Fitting a minibinder to a phosphonate transporter subunit

A protein surface that mixes arginines with nonpolar side chains poses a chemical problem: a binder must cover the greasy groups without stranding the charges away from water. The site here lay on the ATP-binding protein of a phosphonate ABC transporter from Coriobacteriia.

Target sequence: MLGTPSVERQGFEPLLLLEGVTKSYDGWSKALDDVSLSVARGEFVSIIGCSGAGKSTLLRCVNRLIDPTQGSVVFDGDDVTHVRGRALRQTRRRIAMVFQHYNLVYRATAIENVLQGRLGYKSAVAGMLGLFSEDEKRRAFEILDQVGLADFAYARTDQLSGGQKQRVGIARALVQDPLLMLADEPIASLDPKSSRTVMEHLRWAADELGVACLANLHQVDFAMEFSDRIVALKKGRVVFDGAPHLLDEAAIADIYGTNEEAEAGSDFGERSVRQVGELSGSRTREADPERLGKAEAKDSSSPEVAA

Starting minibinder, 69 residues: MTFLEFFDEVAAGSEIFRRYYDAMHRAYYRLRRLFRRLYLDRGLMSEAEVEQLTDQYMFLLFKALSFFV

Structure prediction before any mutation:
Amino acid sequence: MLGTPSVERQGFEPLLLLEGVTKSYDGWSKALDDVSLSVARGEFVSIIGCSGAGKSTLLRCVNRLIDPTQGSVVFDGDDVTHVRGRALRQTRRRIAMVFQHYNLVYRATAIENVLQGRLGYKSAVAGMLGLFSEDEKRRAFEILDQVGLADFAYARTDQLSGGQKQRVGIARALVQDPLLMLADEPIASLDPKSSRTVMEHLRWAADELGVACLANLHQVDFAMEFSDRIVALKKGRVVFDGAPHLLDEAAIADIYGTNEEAEAGSDFGERSVRQVGELSGSRTREADPERLGKAEAKDSSSPEVAA
Amino acid sequence: MTFLEFFDEVAAGSEIFRRYYDAMHRAYYRLRRLFRRLYLDRGLMSEAEVEQLTDQYMFLLFKALSFFV
Repeated sequence: MLGTPSVERQGFEPLLLLEGVTKSYDGWSKALDDVSLSVARGEFVSIIGCSGAGKSTLLRCVNRLIDPTQGSVVFDGDDVTHVRGRALRQTRRRIAMVFQHYNLVYRATAIENVLQGRLGYKSAVAGMLGLFSEDEKRRAFEILDQVGLADFAYARTDQLSGGQKQRVGIARALVQDPLLMLADEPIASLDPKSSRTVMEHLRWAADELGVACLANLHQVDFAMEFSDRIVALKKGRVVFDGAPHLLDEAAIADIYGTNEEAEAGSDFGERSVRQVGELSGSRTREADPERLGKAEAKDSSSPEVAA
Repeated sequence: MTFLEFFDEVAAGSEIFRRYYDAMHRAYYRLRRLFRRLYLDRGLMSEAEVEQLTDQYMFLLFKALSFFV
């Protein structure tokens, strides 16, 4: 355990703490350059920025699919930067991923795909034989019901829409019993109605199950609507970290420079096509007063947010 | 992102997964060859569909590998 914080910090110890995380593949250029950020338990944090800004590299450093060149990763109070073997496997059990293109086996049923989230808890033999306990099967079905797919639990996944496939992916992540969900472009391939439904379930997991979410989003309007905090990356560095209401159009333009994503930022708001029913304005998301106070803790200086 | 693109990035950034570079590439092409024989040659899938199917199973294999390395 790296550095014991004060009692006050222990009481507010983040679930995830990145300090000075740097990644270079070639020793010269840095895909990540001195990245520091934290994620509280049950917090929904969105990462925005241009293509190539380091967003996916950052997510992969969190679950150690890619090793940081420098810096530290502290997860659930443990420094996991250099863990290997059993310790790394145990860490990965508590960090689940949701992918843009689902990474589901389409010929398998929805529940069979969800049960794959339990593979980290099985021996290699049990996993190859598909041996899941009755409790695991019951839990997988319950989670499918919670994401609105109980009627499709035994349907082949190739029969599902993209939005339904993504909800199967969320269920697979949740059956893993994670503390943290990493979502890499979870709505990039979806129509606006499906995108809203997926974001609502990610938000629900944070609010009701306490599963923190770190989501890589191109859709700035969704990031602003669903996140407790937004972290912007530019050229591998954190250039904004704060509450969504602090992110104005000037900040967005600076984050994206003059590229198409900055110019489409206002258009991203228009991509929230009005949806019937499930996305109606009558559904009110509860505000977290402690989350709104994050703007006050941002500090007294420039909009640049770095460690 | 295809599986090969994904795994090449992971292997470039991880000493652990780099050890499996050849094994994972061999598994990919063997599986793709099997699916071509089972589906493409029988007119049941296009080449793109076979590649997608191959990617799906290779991501599953990778997920399993990540829990044992």

All structures and binding effects came from computation, not measurement. Each step mutated the parent, meaning the best binder so far. The starting design had no reliable pose on the target.

Step 1 made Gly13→Ala + Phe17→Tyr, in the first and second helices, where no contacts could be assigned. Here the pair lowered predicted binding. The added methyl and hydroxyl produced no dependable pose, and the parent stayed.

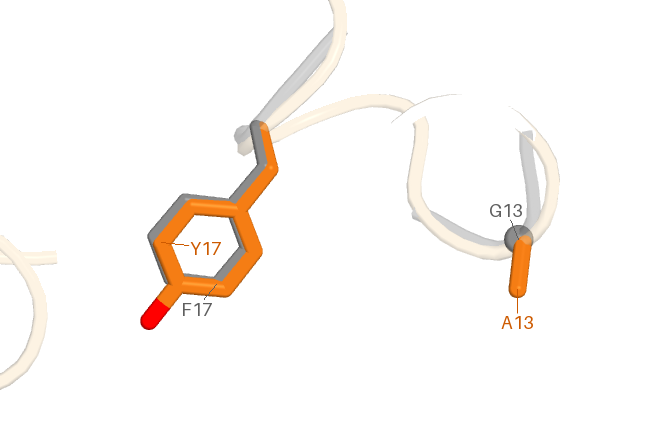
Gly13→Ala + Phe17→Tyr, with old side chains gray and new ones orange; target residues, otherwise blue, are too distant to draw. Dashes in these pictures mark polar contacts in a single prediction; the discussion ignores those that don't recur across predictions.

For step 2, consider Phe59→Tyr + Leu60→Ile + Val69→Leu, in the third helix and tail, which worsened modelled binding. The placement remained uncertain, so contacts could not explain why, and the set was dropped.

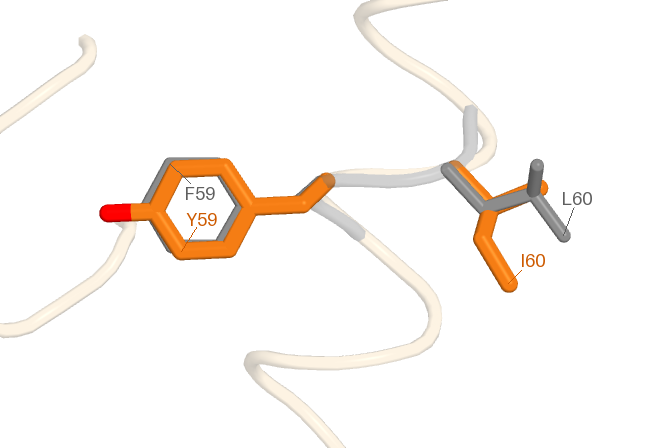
Phe59→Tyr + Leu60→Ile, with no target residue near enough to draw.

Step 3 made Ala12→Gly + Tyr57→Phe, in the first and third helices. Were these adopted, the target was expected to be held more weakly. Glycine may have loosened its helix, though no trustworthy complex emerged. Neither was kept.

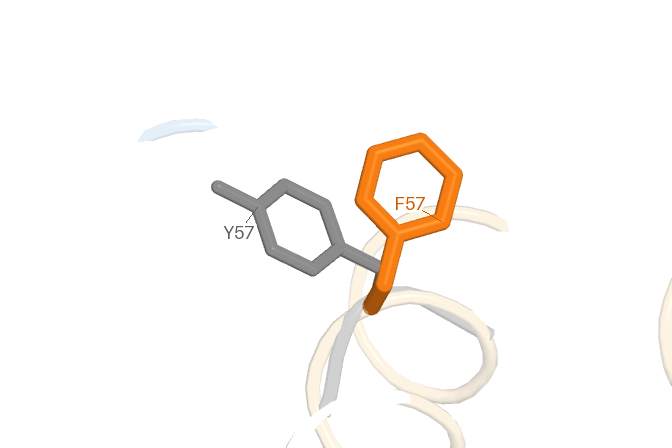
Tyr57→Phe, with no target residue in drawing range.

Step 4 made Val10→Ala + Phe67→Leu, in the same two helices. Under these smaller side chains, the predicted interface became weaker. The pose was still unresolved, and the starting design remained the parent.

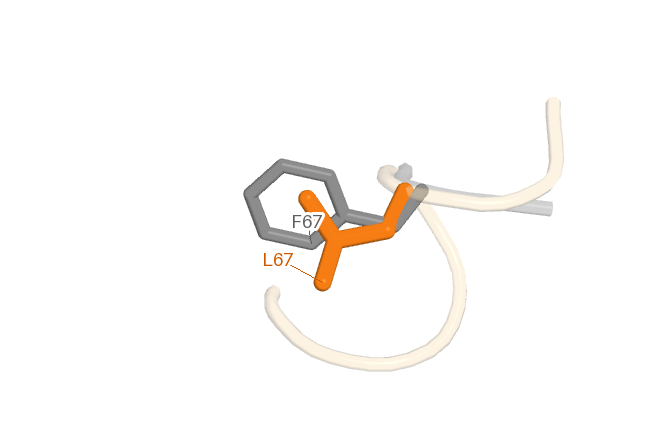
Phe67→Leu, with no target residue close enough to show.

Step 5 combined Arg30→Gly in the second helix with Gln52→Arg + Lys63→Arg in the third, none having known partners. The trio rendered the binder far more potent in the prediction and became the parent. A definite pose appeared, with binder Arg52 against target Tyr106 and hydrogen bonded to target Ser301. Binder Arg63 lay against target Gln116, Leu119 and Arg172, despite the like charge, while binder Gly30 had no consistent partner. Arginine's broad guanidinium group may have helped seat the helix, but no mutation could be credited alone.

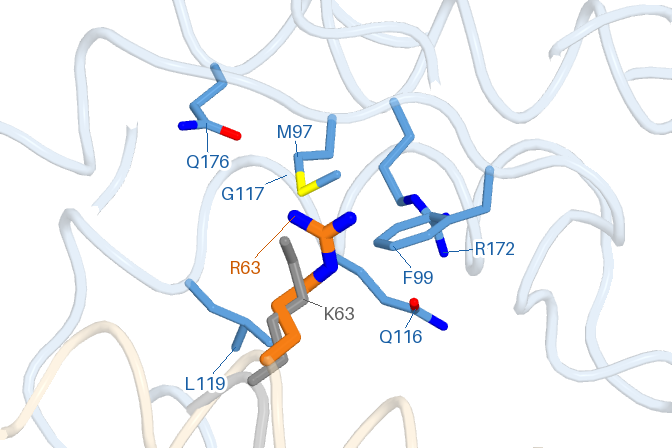
Lys63→Arg among target Gln116, Leu119 and Arg172.

Step 6 made Arg52→Tyr + Leu53→Ser, replacing that arginine beside target Tyr106 and Ser301 and a leucine resting on target Arg107. The effect on the modelled hold: looser. Binder Tyr52 touched and hydrogen bonded to target Tyr106, and binder Met45 reached target Arg107, but the serine found no stable contact. The gains apparently did not repay the losses, and the parent stood.

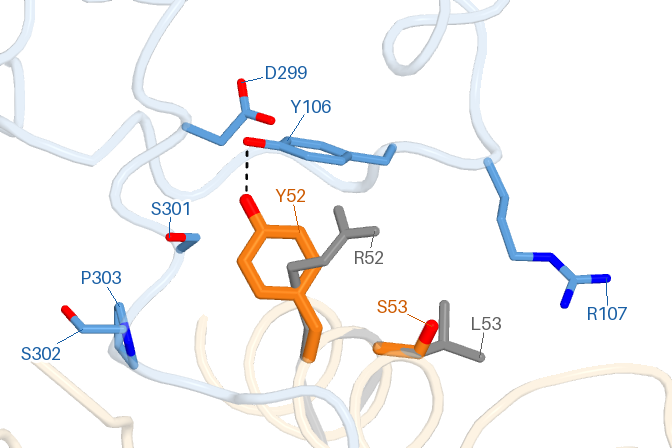
Arg52→Tyr + Leu53→Ser near target Tyr106, Arg107 and Ser301.

Step 7 made Phe6→Trp + Gly13→Met + Tyr57→Gly. The phenylalanine had touched target Arg60, the glycine's backbone had hydrogen bonded to target Lys23 and Asp67, and the tyrosine had covered target Val105. Here the mutations sharply lowered predicted binding and were discarded. No reliable pose remained, perhaps because methionine obstructed a close backbone approach or the new glycine destabilized the third helix.

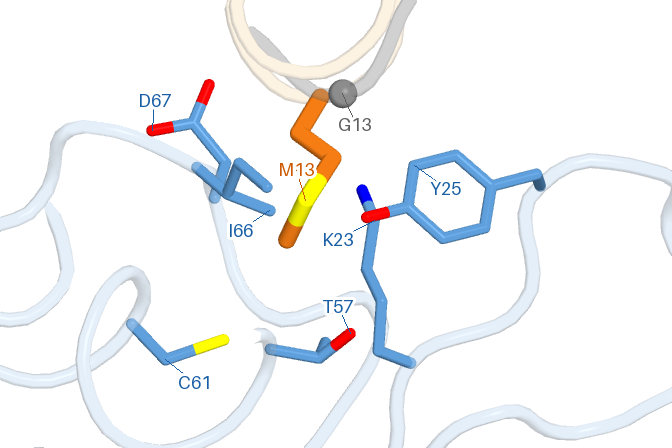
Gly13→Met, overlaid on the parent's pose near target Lys23 and Asp67.

Step 8 altered the tyrosine on target Val105 and an alanine grazing target Leu119. Consider this pair, Tyr57→Trp + Ala64→Val, which greatly worsened computed binding. The variant lost its defined placement and was dropped. Extra bulk may have pushed the third helix off the surface.

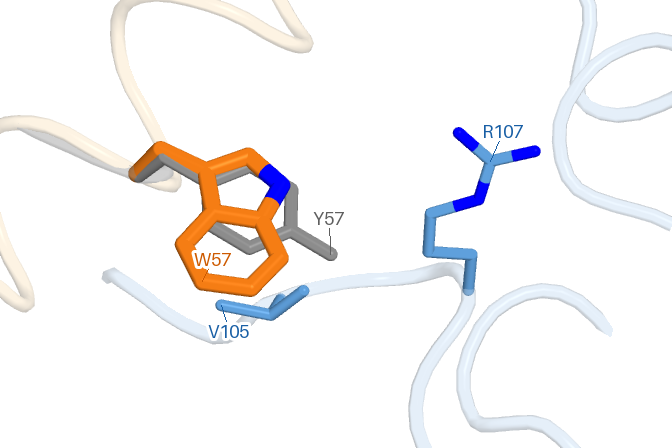
Tyr57→Trp, overlaid on the parent's pose beside target Val105 and Arg107.

Step 9 made Glu15→Pro + Ser66→Tyr. The glutamate had formed a salt bridge with target Arg84 and a backbone hydrogen bond to target Asp67, while the serine's backbone had bonded to target Arg92. Were the pair adopted, the target was expected to be held more tightly, and it was carried forward. The pose shifted, with the proline resting on target Asp67. Binder Tyr66 kept the backbone bond, lay against target Asn63, Leu65 and Arg92, and hydrogen bonded to that asparagine. Binder Phe6 moved from target Arg60 to Leu65, and some packing on target Arg93 and Arg107 was lost. Tyrosine plausibly filled space that serine could not, and proline may have stiffened the second helix's start, but their contributions were not separated.

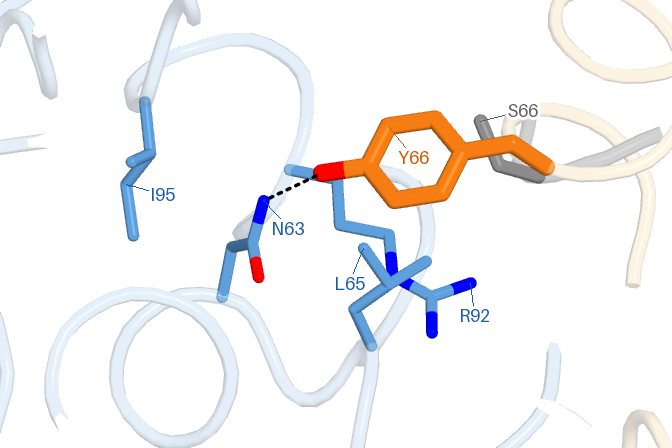
Ser66→Tyr among target Asn63, Leu65 and Arg92.

Step 10 made Val10→Gln + Phe62→Trp, where both old side chains had leaned on target Leu65. Under this pair, the predicted interface became far weaker, and the parent stayed. No credible pose survived, suggesting that the leucine patch tolerated either the polar amide or the larger ring poorly.

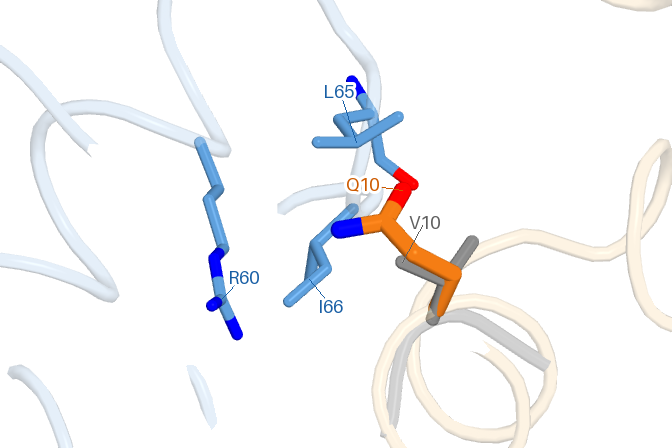
Val10→Gln, overlaid on the parent's pose near target Arg60, Leu65 and Ile66.

Step 11 made Phe68→Arg alone, at the third helix's end. The phenylalanine had touched target Ala124 and hydrogen bonded through its backbone to target Arg89. The mutation rendered the binder more potent in the model and was kept. Only the backbone bond remained, so contacts did not explain the gain. Possibly a charged side chain suited this edge better than a greasy ring.

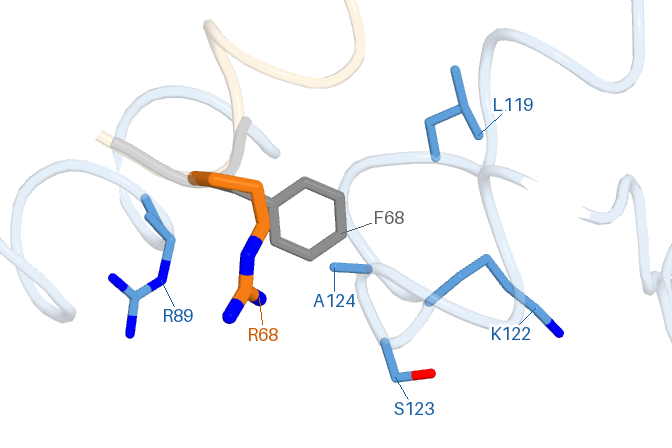
Phe68→Arg near target Arg89, Lys122 and Ala124.

Step 12 made Gln56→Tyr. The glutamine had fitted against target Leu104, Val105 and Tyr106, hydrogen bonding to the last one's backbone. The effect on the predicted hold: far looser. The new ring touched only target Val105, and the pose shifted. Binder Arg63 and Phe67 gained contacts, but binder Phe17, Tyr39 and Tyr57 lost theirs with target Leu65, Arg107 and Val105, respectively. The slim amide probably anchored this target loop as a ring could not, and glutamine stayed.

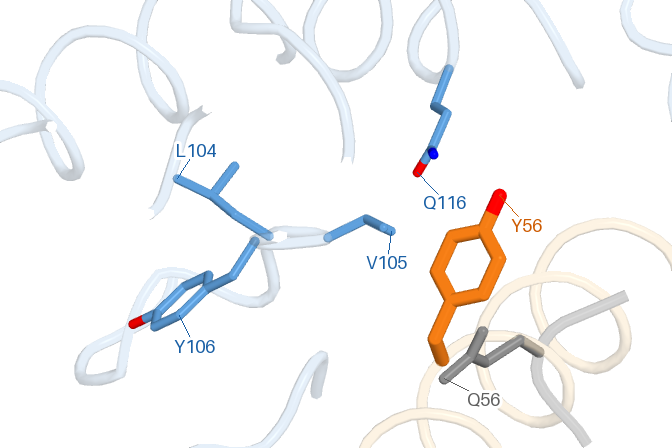
Gln56→Tyr beside target Leu104, Val105 and Tyr106.

Step 13 made Arg68→Lys, at the residue whose backbone bonded to target Arg89. Here the mutation kept computed binding about steady, so arginine remained. Lysine instead touched target Ala124 and hydrogen bonded to the backbone of target Lys122. Either flexible cation seemed acceptable, whatever its exact partners.

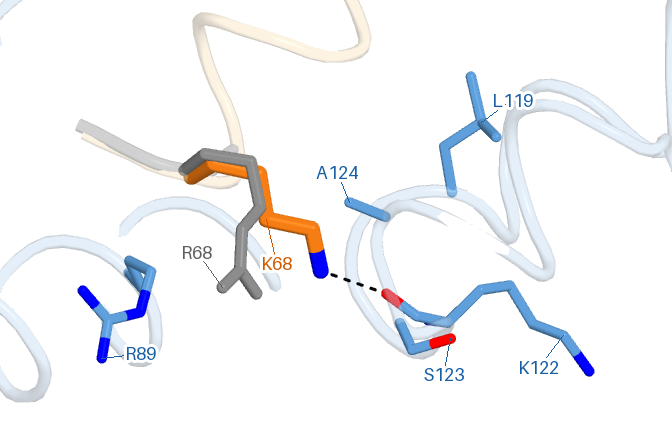
Arg68→Lys near target Arg89, Lys122 and Ala124.

Step 14 altered the leucine on target Arg107, the glutamine on the target's Leu104 to Tyr106 loop, and the alanine skimming target Leu119. Consider this set, Leu53→Gln + Gln56→Thr + Ala64→Ser, which severely worsened modelled binding and was dropped. The new glutamine only brushed target Arg107, threonine reached just target Val105, and serine had no lasting partner. Binder Tyr39 and Tyr57 also lost their grip. Threonine was probably too short to bond to the loop's backbone, though all three mutations could have contributed.

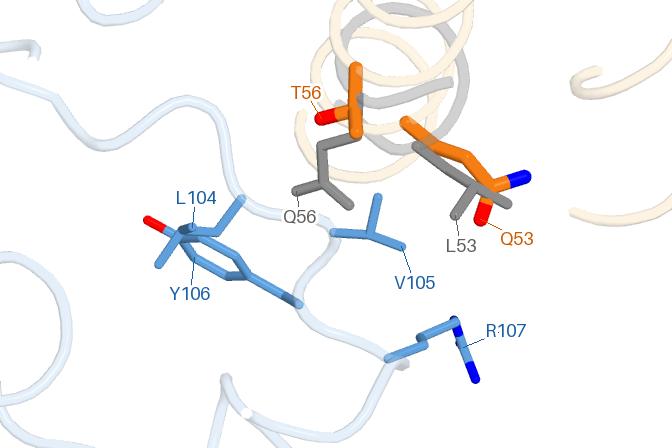
Leu53→Gln + Gln56→Thr along target Leu104, Val105, Tyr106 and Arg107.

Step 15 made Val10→Phe + Phe67→Leu. The valine had met target Leu65, and the phenylalanine had nestled among target Arg92, Leu119, Gly120 and Gln176. Were these adopted, the target was expected to be held far more weakly, so the parent stood. The pose became uncertain, perhaps from crowding at the first position or underfilling at the second.

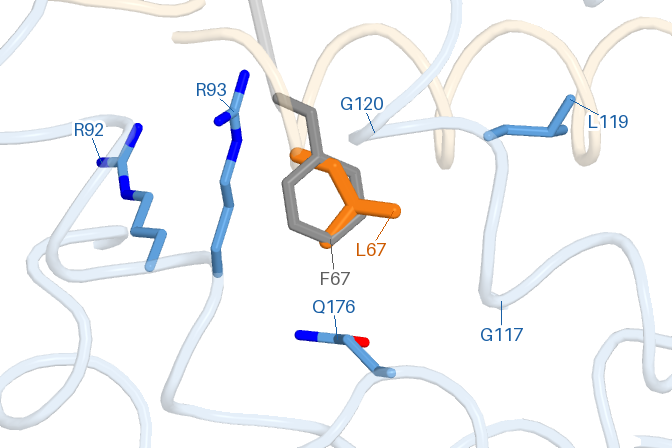
Phe67→Leu, overlaid on the parent's pose among target Arg92, Leu119, Gly120 and Gln176.

Step 16 made Glu9→Gln + Phe59→Asn + Phe67→Ser. The old residues had supplied, respectively, a salt bridge to target Arg60, a ring on target Asn103, and the ring beside target Leu119. Under these mutations, the computed interface became much weaker, and none was kept. The binder had no settled placement, plausibly because a charge pair and much nonpolar surface vanished together.

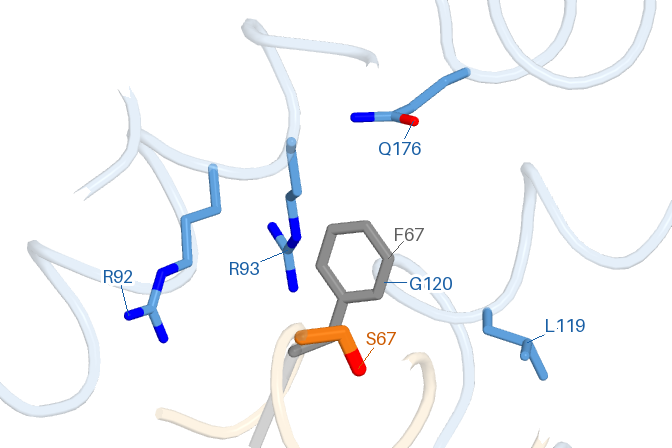
Phe67→Ser, overlaid on the parent's pose among target Arg92, Leu119 and Gln176.

Step 17 made Tyr57→Trp + Phe59→Met + Tyr66→Leu. The first ring had contacted target Val105 and Arg107, the second target Asn103, and the third target Asn63, Leu65 and Arg92. The set rendered the binder far less potent in the prediction and was discarded. No dependable pose emerged. Leucine's lack of a hydroxyl may have mattered, as may tryptophan's bulk.

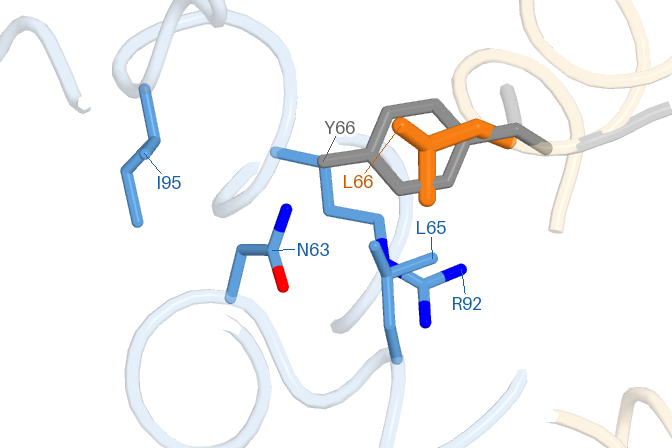
Tyr66→Leu near target Asn63, Leu65 and Arg92.

The best design was therefore that of step 11, carrying Glu15→Pro + Arg30→Gly + Gln52→Arg + Lys63→Arg + Ser66→Tyr + Phe68→Arg. It was predicted to bind far better than the start, through a confidently modelled interface.

Final sequence: MTFLEFFDEVAAGSPIFRRYYDAMHRAYYGLRRLFRRLYLDRGLMSEAEVERLTDQYMFLLFRALYFRV

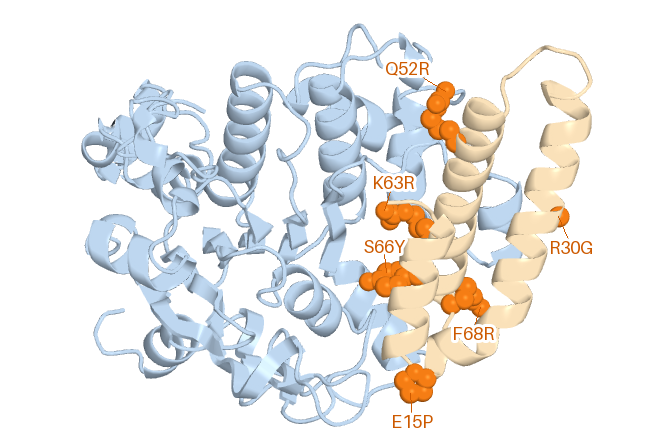
The final complex, with the target pale blue, the binder pale orange, and side chains differing from the start as orange spheres.

The predictions favored an interface carried mainly by the binder's third helix. Binder Gln56 had the clearest support, offering an amide to the backbone of target Tyr106. The favored binder also had aromatic rings at 57, 59, 62 and 67, leucines at 53 and 60, arginine at 63, and a tyrosine at 66 that both packed and hydrogen bonded. At binder position 68, arginine or lysine was preferred to phenylalanine. Elsewhere, binder Phe6, Val10 and Phe17 covered target Leu65, binder Glu9 paired with target Arg60, and binder Gly13 and Pro15 met target Asp67. The predictions argued against tyrosine at binder position 56 and, less certainly because those mutations came in groups, against enlarging binder residues 10, 13, 57 or 62 or removing the rings at 59, 66 or 67.